Researcher: The target is a polyhydroxyalkanoic acid system family protein from an uncultured Desulfobacter species: MADIDINKSHNLKISEARTRLEKMAGDLQARYGIKSAWTGNTATLSGTGLKKGRVELSDTAINVQITLGFLAKAMKGKVQEQVNMALDHALS

The starting nanobody is: QVQLVESGGGLVQAGGSLRLSCAASGFTSDDLVMGWYRQAPGKEREFVAAIAWSSGTTYYADSVKGRFTISRDNAKNTVYLQMNSLKPEDTAVYYCAVILFLGAFGLVEKYYWGQGTQVTVSS

Co-folded model of the target and the binder:
Amino acid sequence: MADIDINKSHNLKISEARTRLEKMAGDLQARYGIKSAWTGNTATLSGTGLKKGRVELSDTAINVQITLGFLAKAMKGKVQEQVNMALDHALS
Amino acid sequence: QVQLVESGGGLVQAGGSLRLSCAASGFTSDDLVMGWYRQAPGKEREFVAAIAWSSGTTYYADSVKGRFTISRDNAKNTVYLQMNSLKPEDTAVYYCAVILFLGAFGLVEKYYWGQGTQVTVSS
């Protein structure tokens, strides 16, 4: 269903994880124009090349699901690598 | 900046073949995807095929899979769309398209488009 479906564990308080993810989202908006909209601990992402993005934050994990535009699907592996790196950085 | 020059369109009978070319220039990164969209009169532009420049990974619309082949020539900075077993339904303006990846989450600055080349398949 989604092109990318990543689940990352965390051992942070959910409020701290939320703060770090919001900072990451702000950096993405500033650099690339990605829009994010949070409702509770779920965010939706939109932007050029991205059909949809969804982030779900729980007490123990972050799940990221991304559906790519048709051209971008040819780079799915690179996108997955980049998302993993960004999450690792934000949660460290 | 990125410049795209398309060629190879024309009139062909059903069952025939045609090869489209798109020469690209102005790239400073290997993080790009090239591909083709098409638009028939009165219809929305639709995806046809894509190829990742560095890896050669391809992706095709279901409607052309098995009949069309996208390929690249690194030395000429050119992508090709080989169209075999053409049907009247393939009649459209074919547009070369390029995206550049800018970072995480599949982000791109924008799509770059060629001017289009007409393909007409007669029965």
């Amino acid at each position: 269903m989604a092109d990318i479906d990543i689940n990352k564990s965390h051992n942070l308080k959910i409020s701290e994880a939320r703060t770090r993810l919001e900072k990451m989202a702000g950096d993405l908006q500033a650099r690339y124009g990605i829009k994010s909209a949070w409702t509770g601990n779920t965010a939706t992402l939109s932007g050029t090349g991205l059909k949809k993005g969804r982030v779900e934050l729980s007490d123990t994990a972050i799940n990221v699901q991304i559906t790519l535009g048709f051209l971008a699907k040819a780079m799915k592996g690179k996108v997955q690598e980049q998302v993993n790196m960004a999450l690792d950085h934000a949660l460290s | 900046q990125v410049q795209l020059v398309e060629s190879g369109g024309g009139l062909v009978q059903a069952g025939g073949s045609l090869r489209l070319s798109c020469a690209a220039s102005g790239f400073t990164s290997d993080d790009l995807v090239m591909g083709w969209y098409r638009q028939a009169p009165g219809k929305e532009r639709e995806f046809v095929a894509a190829i990742a420049w560095s890896s050669g990974t391809t992706y095709y619309a279901d409607s052309v899979k098995g009949r069309f082949t996208i390929s690249r020539d690194n030395a000429k900075n050119t992508v090709y769309l080989q169209m075999n077993s053409l049907k009247p339904e393939d009649t459209a303006v074919y547009y070369c398209a390029v995206i550049l990846f800018l970072g995480a989450f599949g982000l791109v600055e924008k799509y770059y488009w060629g001017q289009g080349t007409q393909v007409t398949v007669s029965s």

How does it sit?

Modeller: The structures and binding changes here are all computed, not measured. Numbering is sequential along each chain, not by antibody convention.

The binder's framework and all three CDR loops gather around the target's helical stretch from Phe70 to Met75. CDR3 also reaches the target's Leu28, Tyr32 and Ile34, while binder Asp31 in CDR1 forms a salt bridge with target Lys78.

Researcher: What does the first round, p.Asp31Ile + p.Leu102Ile + p.Val108Lys, do to the binder?

Modeller: It is predicted to weaken binding greatly. Isoleucine cannot keep that salt bridge, and the CDR3 swaps alter residues that met target Tyr32 and Thr48. No reliable pose emerges, so no single swap can be blamed.

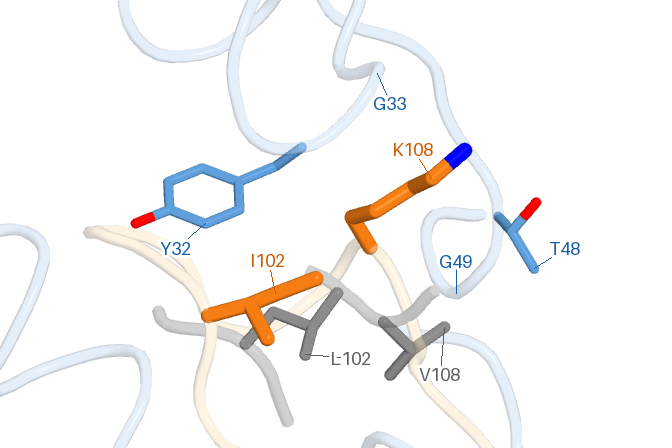
Swaps p.Val108Lys and p.Leu102Ile near target Tyr32 and Thr48, with old side chains gray, new ones orange and target residues blue. Each close-up shows one of several predicted models, with close polar atoms joined by dashes; the discussion ignores those that don't recur across predictions.

Researcher: And p.Ala104His in CDR3?

Modeller: Binding is predicted to weaken. The alanine only grazes target Gln82, Val83 and Ala86. Histidine may not fit in this arrangement, though its placement is uncertain.

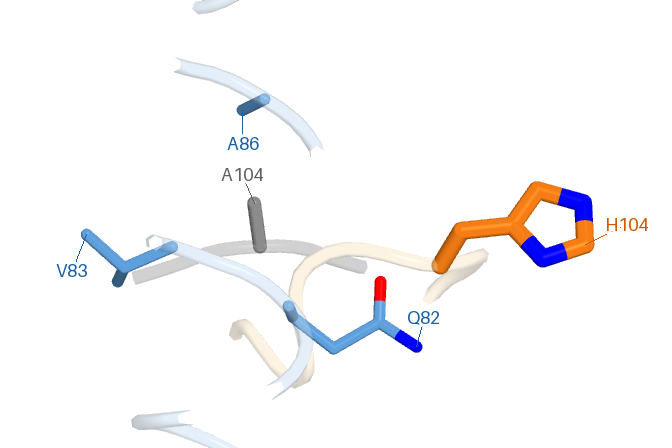
Swap p.Ala104His, laid onto the earlier pose, beside target Gln82, Val83 and Ala86.

Researcher: What about p.Tyr111Ser?

Modeller: That is also predicted to weaken binding. This CDR3 tyrosine lies against target Thr48 and Leu71. Serine is probably too short to reach both, but the variant has no dependable pose.

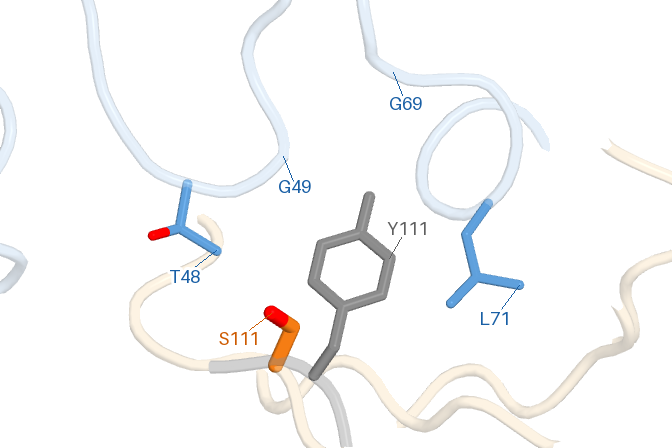
Swap p.Tyr111Ser near target Thr48 and Leu71.

Researcher: How does p.Leu102Asp fare?

Modeller: Predicted binding weakens. Leucine rests against target Tyr32 and hydrogen-bonds to it through the backbone. Aspartate could keep a backbone bond in principle, so the loss may lie in putting charge against the ring. The new geometry is unresolved.

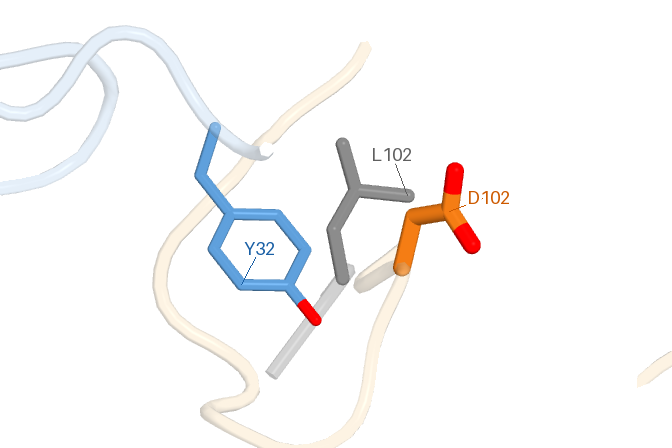
Swap p.Leu102Asp beside target Tyr32.

Researcher: And p.Glu109Gln?

Modeller: This is predicted to strengthen binding, and it replaces the start as the best design so far. The CDR3 glutamate had no stable contact, and glutamine merely brushes target Ala72, which hardly explains the gain.

However, the pose shifts. Binder Tyr59 and Phe101 take over from Val33 and Tyr37 against target Leu71, and binder Asp31 gains target Met75. Removing the charge may favor this arrangement.

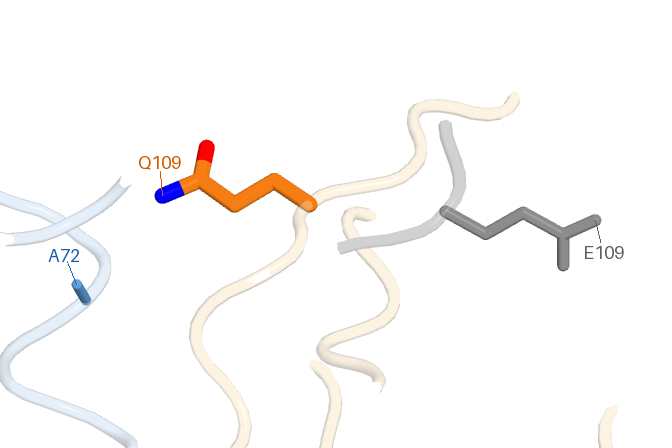
Swap p.Glu109Gln near target Ala72, with the old binder laid onto the new pose.

Researcher: Building on that, what of p.Ile99Val + p.Gly103Ala + p.Leu107Arg?

Modeller: Together they are predicted to weaken binding. In a shifted pose, binder Val99 meets target Leu71 more fully, while position 103 loses its faint contact with target Lys78. Binder Leu107 had nestled against target Gly49, Leu50 and Val79, whereas arginine lies on target Tyr32. Leaving that nonpolar patch may be costly, but the swaps are not separated.

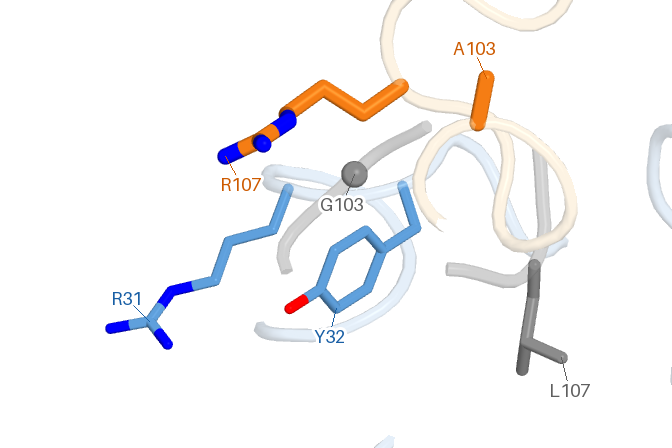
Swaps p.Leu107Arg and p.Gly103Ala near target Arg31 and Tyr32, with the old binder laid onto the new pose.

Researcher: What about p.Asp31Tyr + p.Phe101Gly + p.Leu107Val?

Modeller: Weaker binding is predicted. The salt bridge to target Lys78 disappears, as does the ring covering target Leu71, Ala72 and Met75. The pose moves, and valine meets target Ile34, Gly47 and Leu50. Any of these changes could contribute.

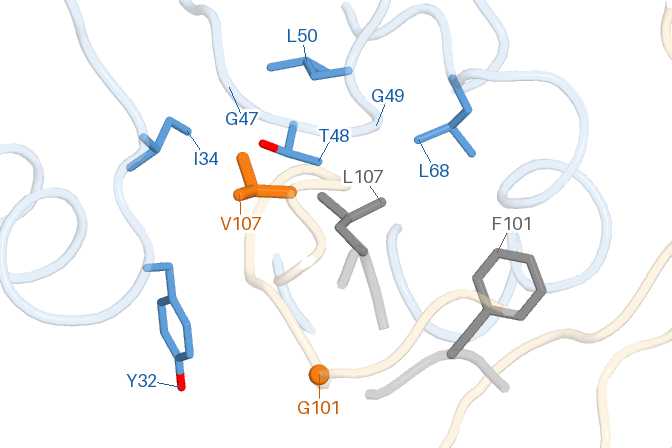
Swaps p.Leu107Val and p.Phe101Gly with target Ile34, Gly47, Leu50 and Leu68.

Researcher: And p.Phe105Trp?

Modeller: It is predicted to weaken binding sharply. This CDR3 phenylalanine sits among target Leu28, Tyr32, Ile34, Val79, Gln82 and Val83. That largely hydrophobic pocket may be too tight for tryptophan, although the variant cannot be placed reliably.

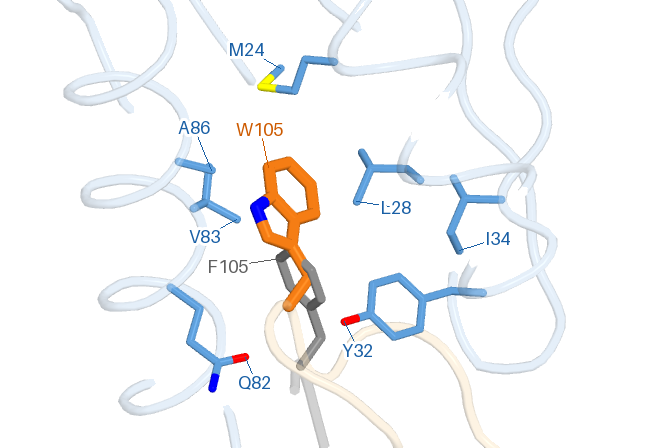
Swap p.Phe105Trp among target Leu28, Tyr32, Ile34 and Val83.

Researcher: What does p.Tyr59Gly do in CDR2?

Modeller: Predicted binding becomes far weaker, with no trustworthy pose. The tyrosine leans on target Phe70 and Leu71. Glycine offers no side chain to cover them and may also loosen the backbone.

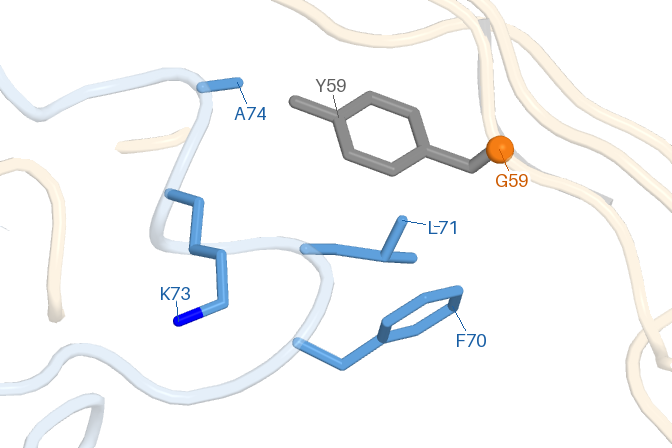
Swap p.Tyr59Gly, laid onto the earlier pose, near target Phe70 and Leu71.

Researcher: How about p.Leu107Pro?

Modeller: The swap is predicted to weaken binding. Proline gives up target Gly49, Leu50 and Val79 and only skims target Tyr32. As the pose shifts, binder Tyr59 and Phe101 lose target Leu71. Proline's short, rigid ring probably cannot match leucine's reach.

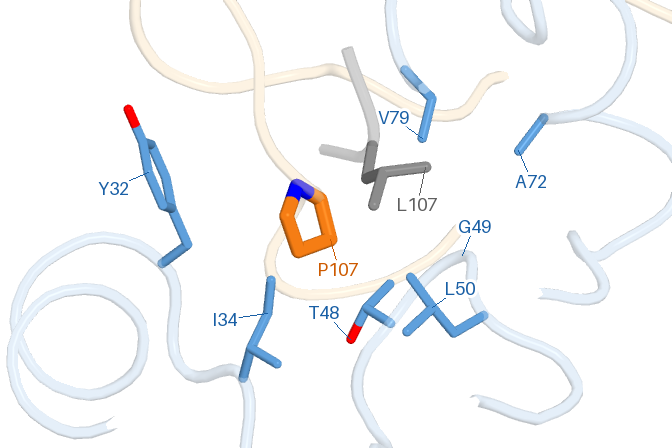
Swap p.Leu107Pro with target Tyr32, Gly49, Leu50 and Val79.

Researcher: And p.Asp31Glu + p.Val33Leu + p.Tyr59Phe?

Modeller: This round is predicted to strengthen binding, and all three swaps join p.Glu109Gln in the best design so far. Glutamate keeps the salt bridge and now also lies along target Lys78. Leucine settles against target Leu71 and Ala74, which valine scarcely reached. Phenylalanine retains target Phe70 and Leu71 and adds Lys73 and Ala74.

Longer CDR1 side chains and a less polar ring plausibly improve the fit, but none can be credited alone.

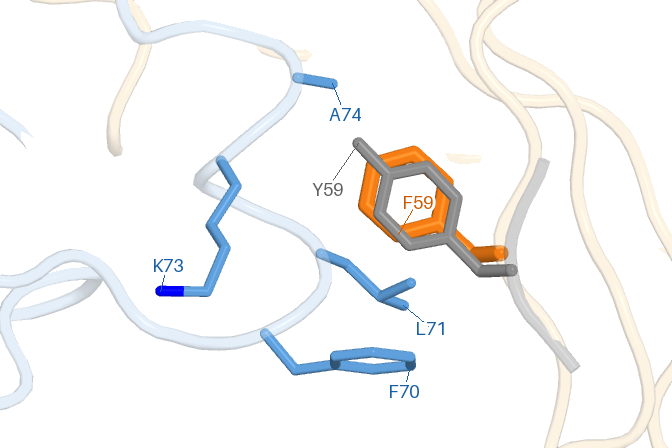
Swap p.Tyr59Phe beside target Phe70, Leu71, Lys73 and Ala74.

Researcher: From there, what does p.Phe101Trp do?

Modeller: A large weakening of binding is predicted. This CDR3 phenylalanine now presses against target Leu71, Ala74 and Met75. The bulkier indole may crowd the helix, though there is no reliable pose to confirm it.

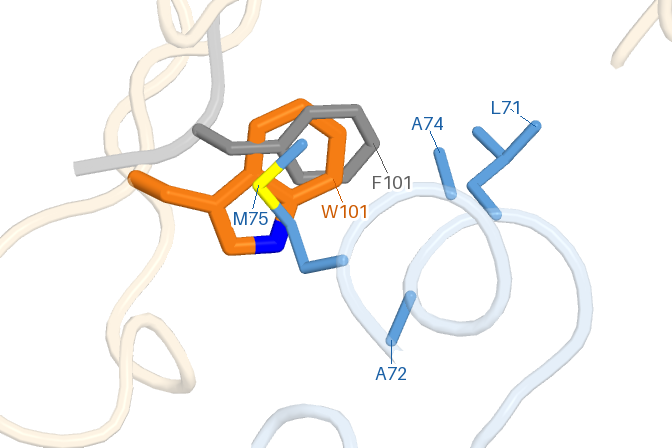
Swap p.Phe101Trp near target Leu71, Ala74 and Met75.

Researcher: What about p.Ala104His on this design?

Modeller: Here it is predicted to strengthen binding, and it is carried forward. The alanine by now rests on target Tyr32. Histidine keeps that contact and reaches target Gln82, forming a hydrogen bond, while binder Phe105 loses target Val83.

The same swap was unfavorable in the starting design, so the intervening swaps have probably repositioned the loop to where histidine fits.

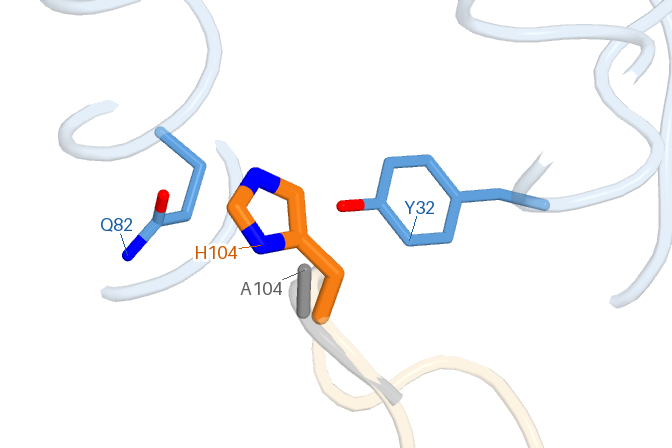
Swap p.Ala104His with target Tyr32 and Gln82.

Researcher: And p.His104Phe?

Modeller: That is predicted to weaken binding. Phenylalanine still touches target Tyr32 and Gln82, but the hydrogen bond to Gln82 now involves the backbone. This suggests that histidine's polar ring contributes something beyond bulk.

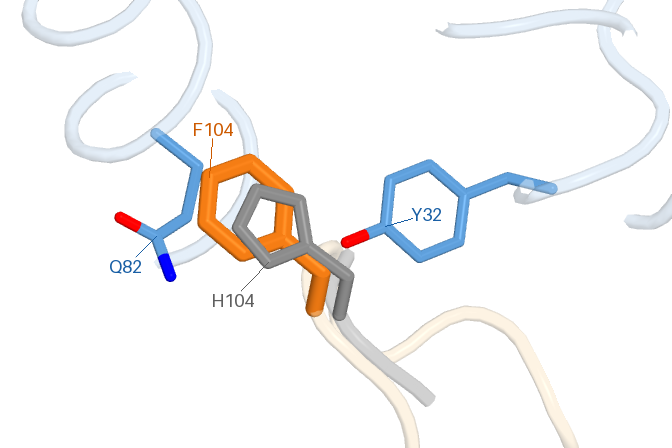
Swap p.His104Phe with target Tyr32 and Gln82.

Researcher: How does p.Phe105Tyr compare?

Modeller: Modelled binding weakens. Tyrosine keeps target Leu28, Tyr32, Ile34 and Gln82 and even adds Val79 and Val83, so the contacts do not explain the loss. Burying a hydroxyl in a greasy pocket is one possible cost.

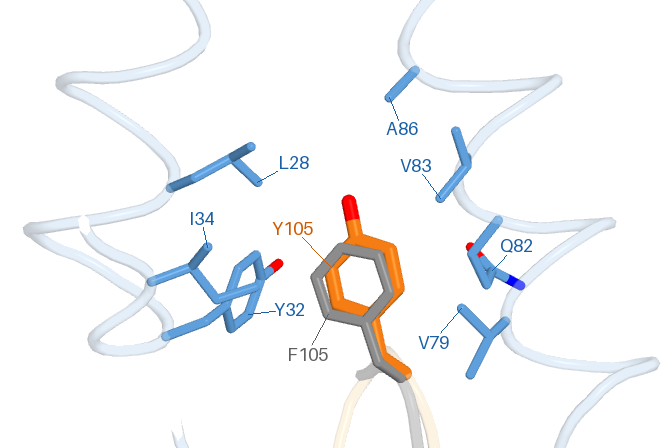
Swap p.Phe105Tyr among target Leu28, Tyr32, Ile34, Val79 and Val83.

Researcher: And p.Leu107Tyr?

Modeller: It is predicted to weaken binding greatly, and the pose becomes uncertain. Leucine fits against target Gly49, Leu50 and Val79, where a long aromatic side chain may not. Every replacement tried here, alone or combined, fares worse, which suggests that leucine's shape matters.

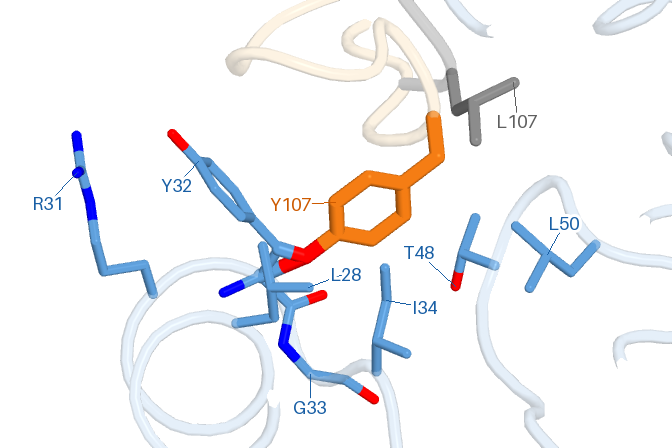
Swap p.Leu107Tyr near target Tyr32, Ile34, Thr48 and Leu50.

Researcher: Which design is best overall?

Modeller: The one carrying p.Asp31Glu + p.Val33Leu + p.Tyr59Phe + p.Ala104His + p.Glu109Gln. It is predicted to bind far more strongly than the start, and its interface is modelled with confidence.

Its sequence is: QVQLVESGGGLVQAGGSLRLSCAASGFTSDELLMGWYRQAPGKEREFVAAIAWSSGTTFYADSVKGRFTISRDNAKNTVYLQMNSLKPEDTAVYYCAVILFLGHFGLVQKYYWGQGTQVTVSS

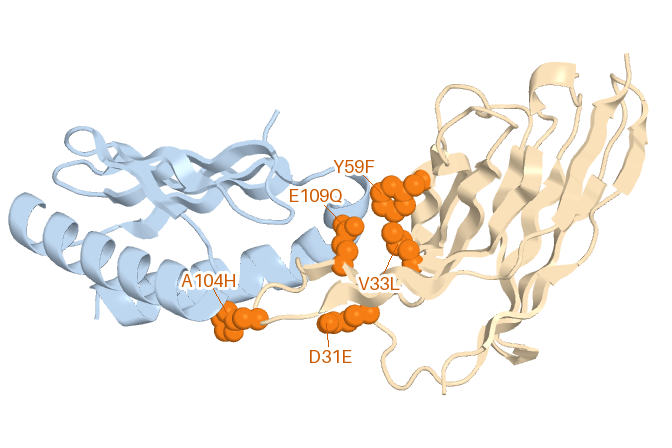
The final complex, with the target pale blue, the binder pale orange and side chains that differ from the start as orange spheres.

Researcher: What does this target want from a binder?

Modeller: The predictions favor hydrophobic cover over the target's Phe70 to Met75 stretch, supplied by binder Leu33, Phe59, Phe101 and framework Phe47. They also favor binder Phe105 in the pocket by target Leu28, Tyr32 and Ile34, and binder Leu107 against target Leu50 and Val79.

Polar partners complete the site: an acidic residue at binder position 31 for target Lys78 and, once the loop is suitably placed, histidine at 104 for target Gln82. At binder position 109, neutral glutamine is preferred to glutamate despite making little contact.

On the binder, the predictions argue against enlarging the rings at 101 or 105, adding a hydroxyl at 105, removing the ring at 59, or replacing the leucine at 107.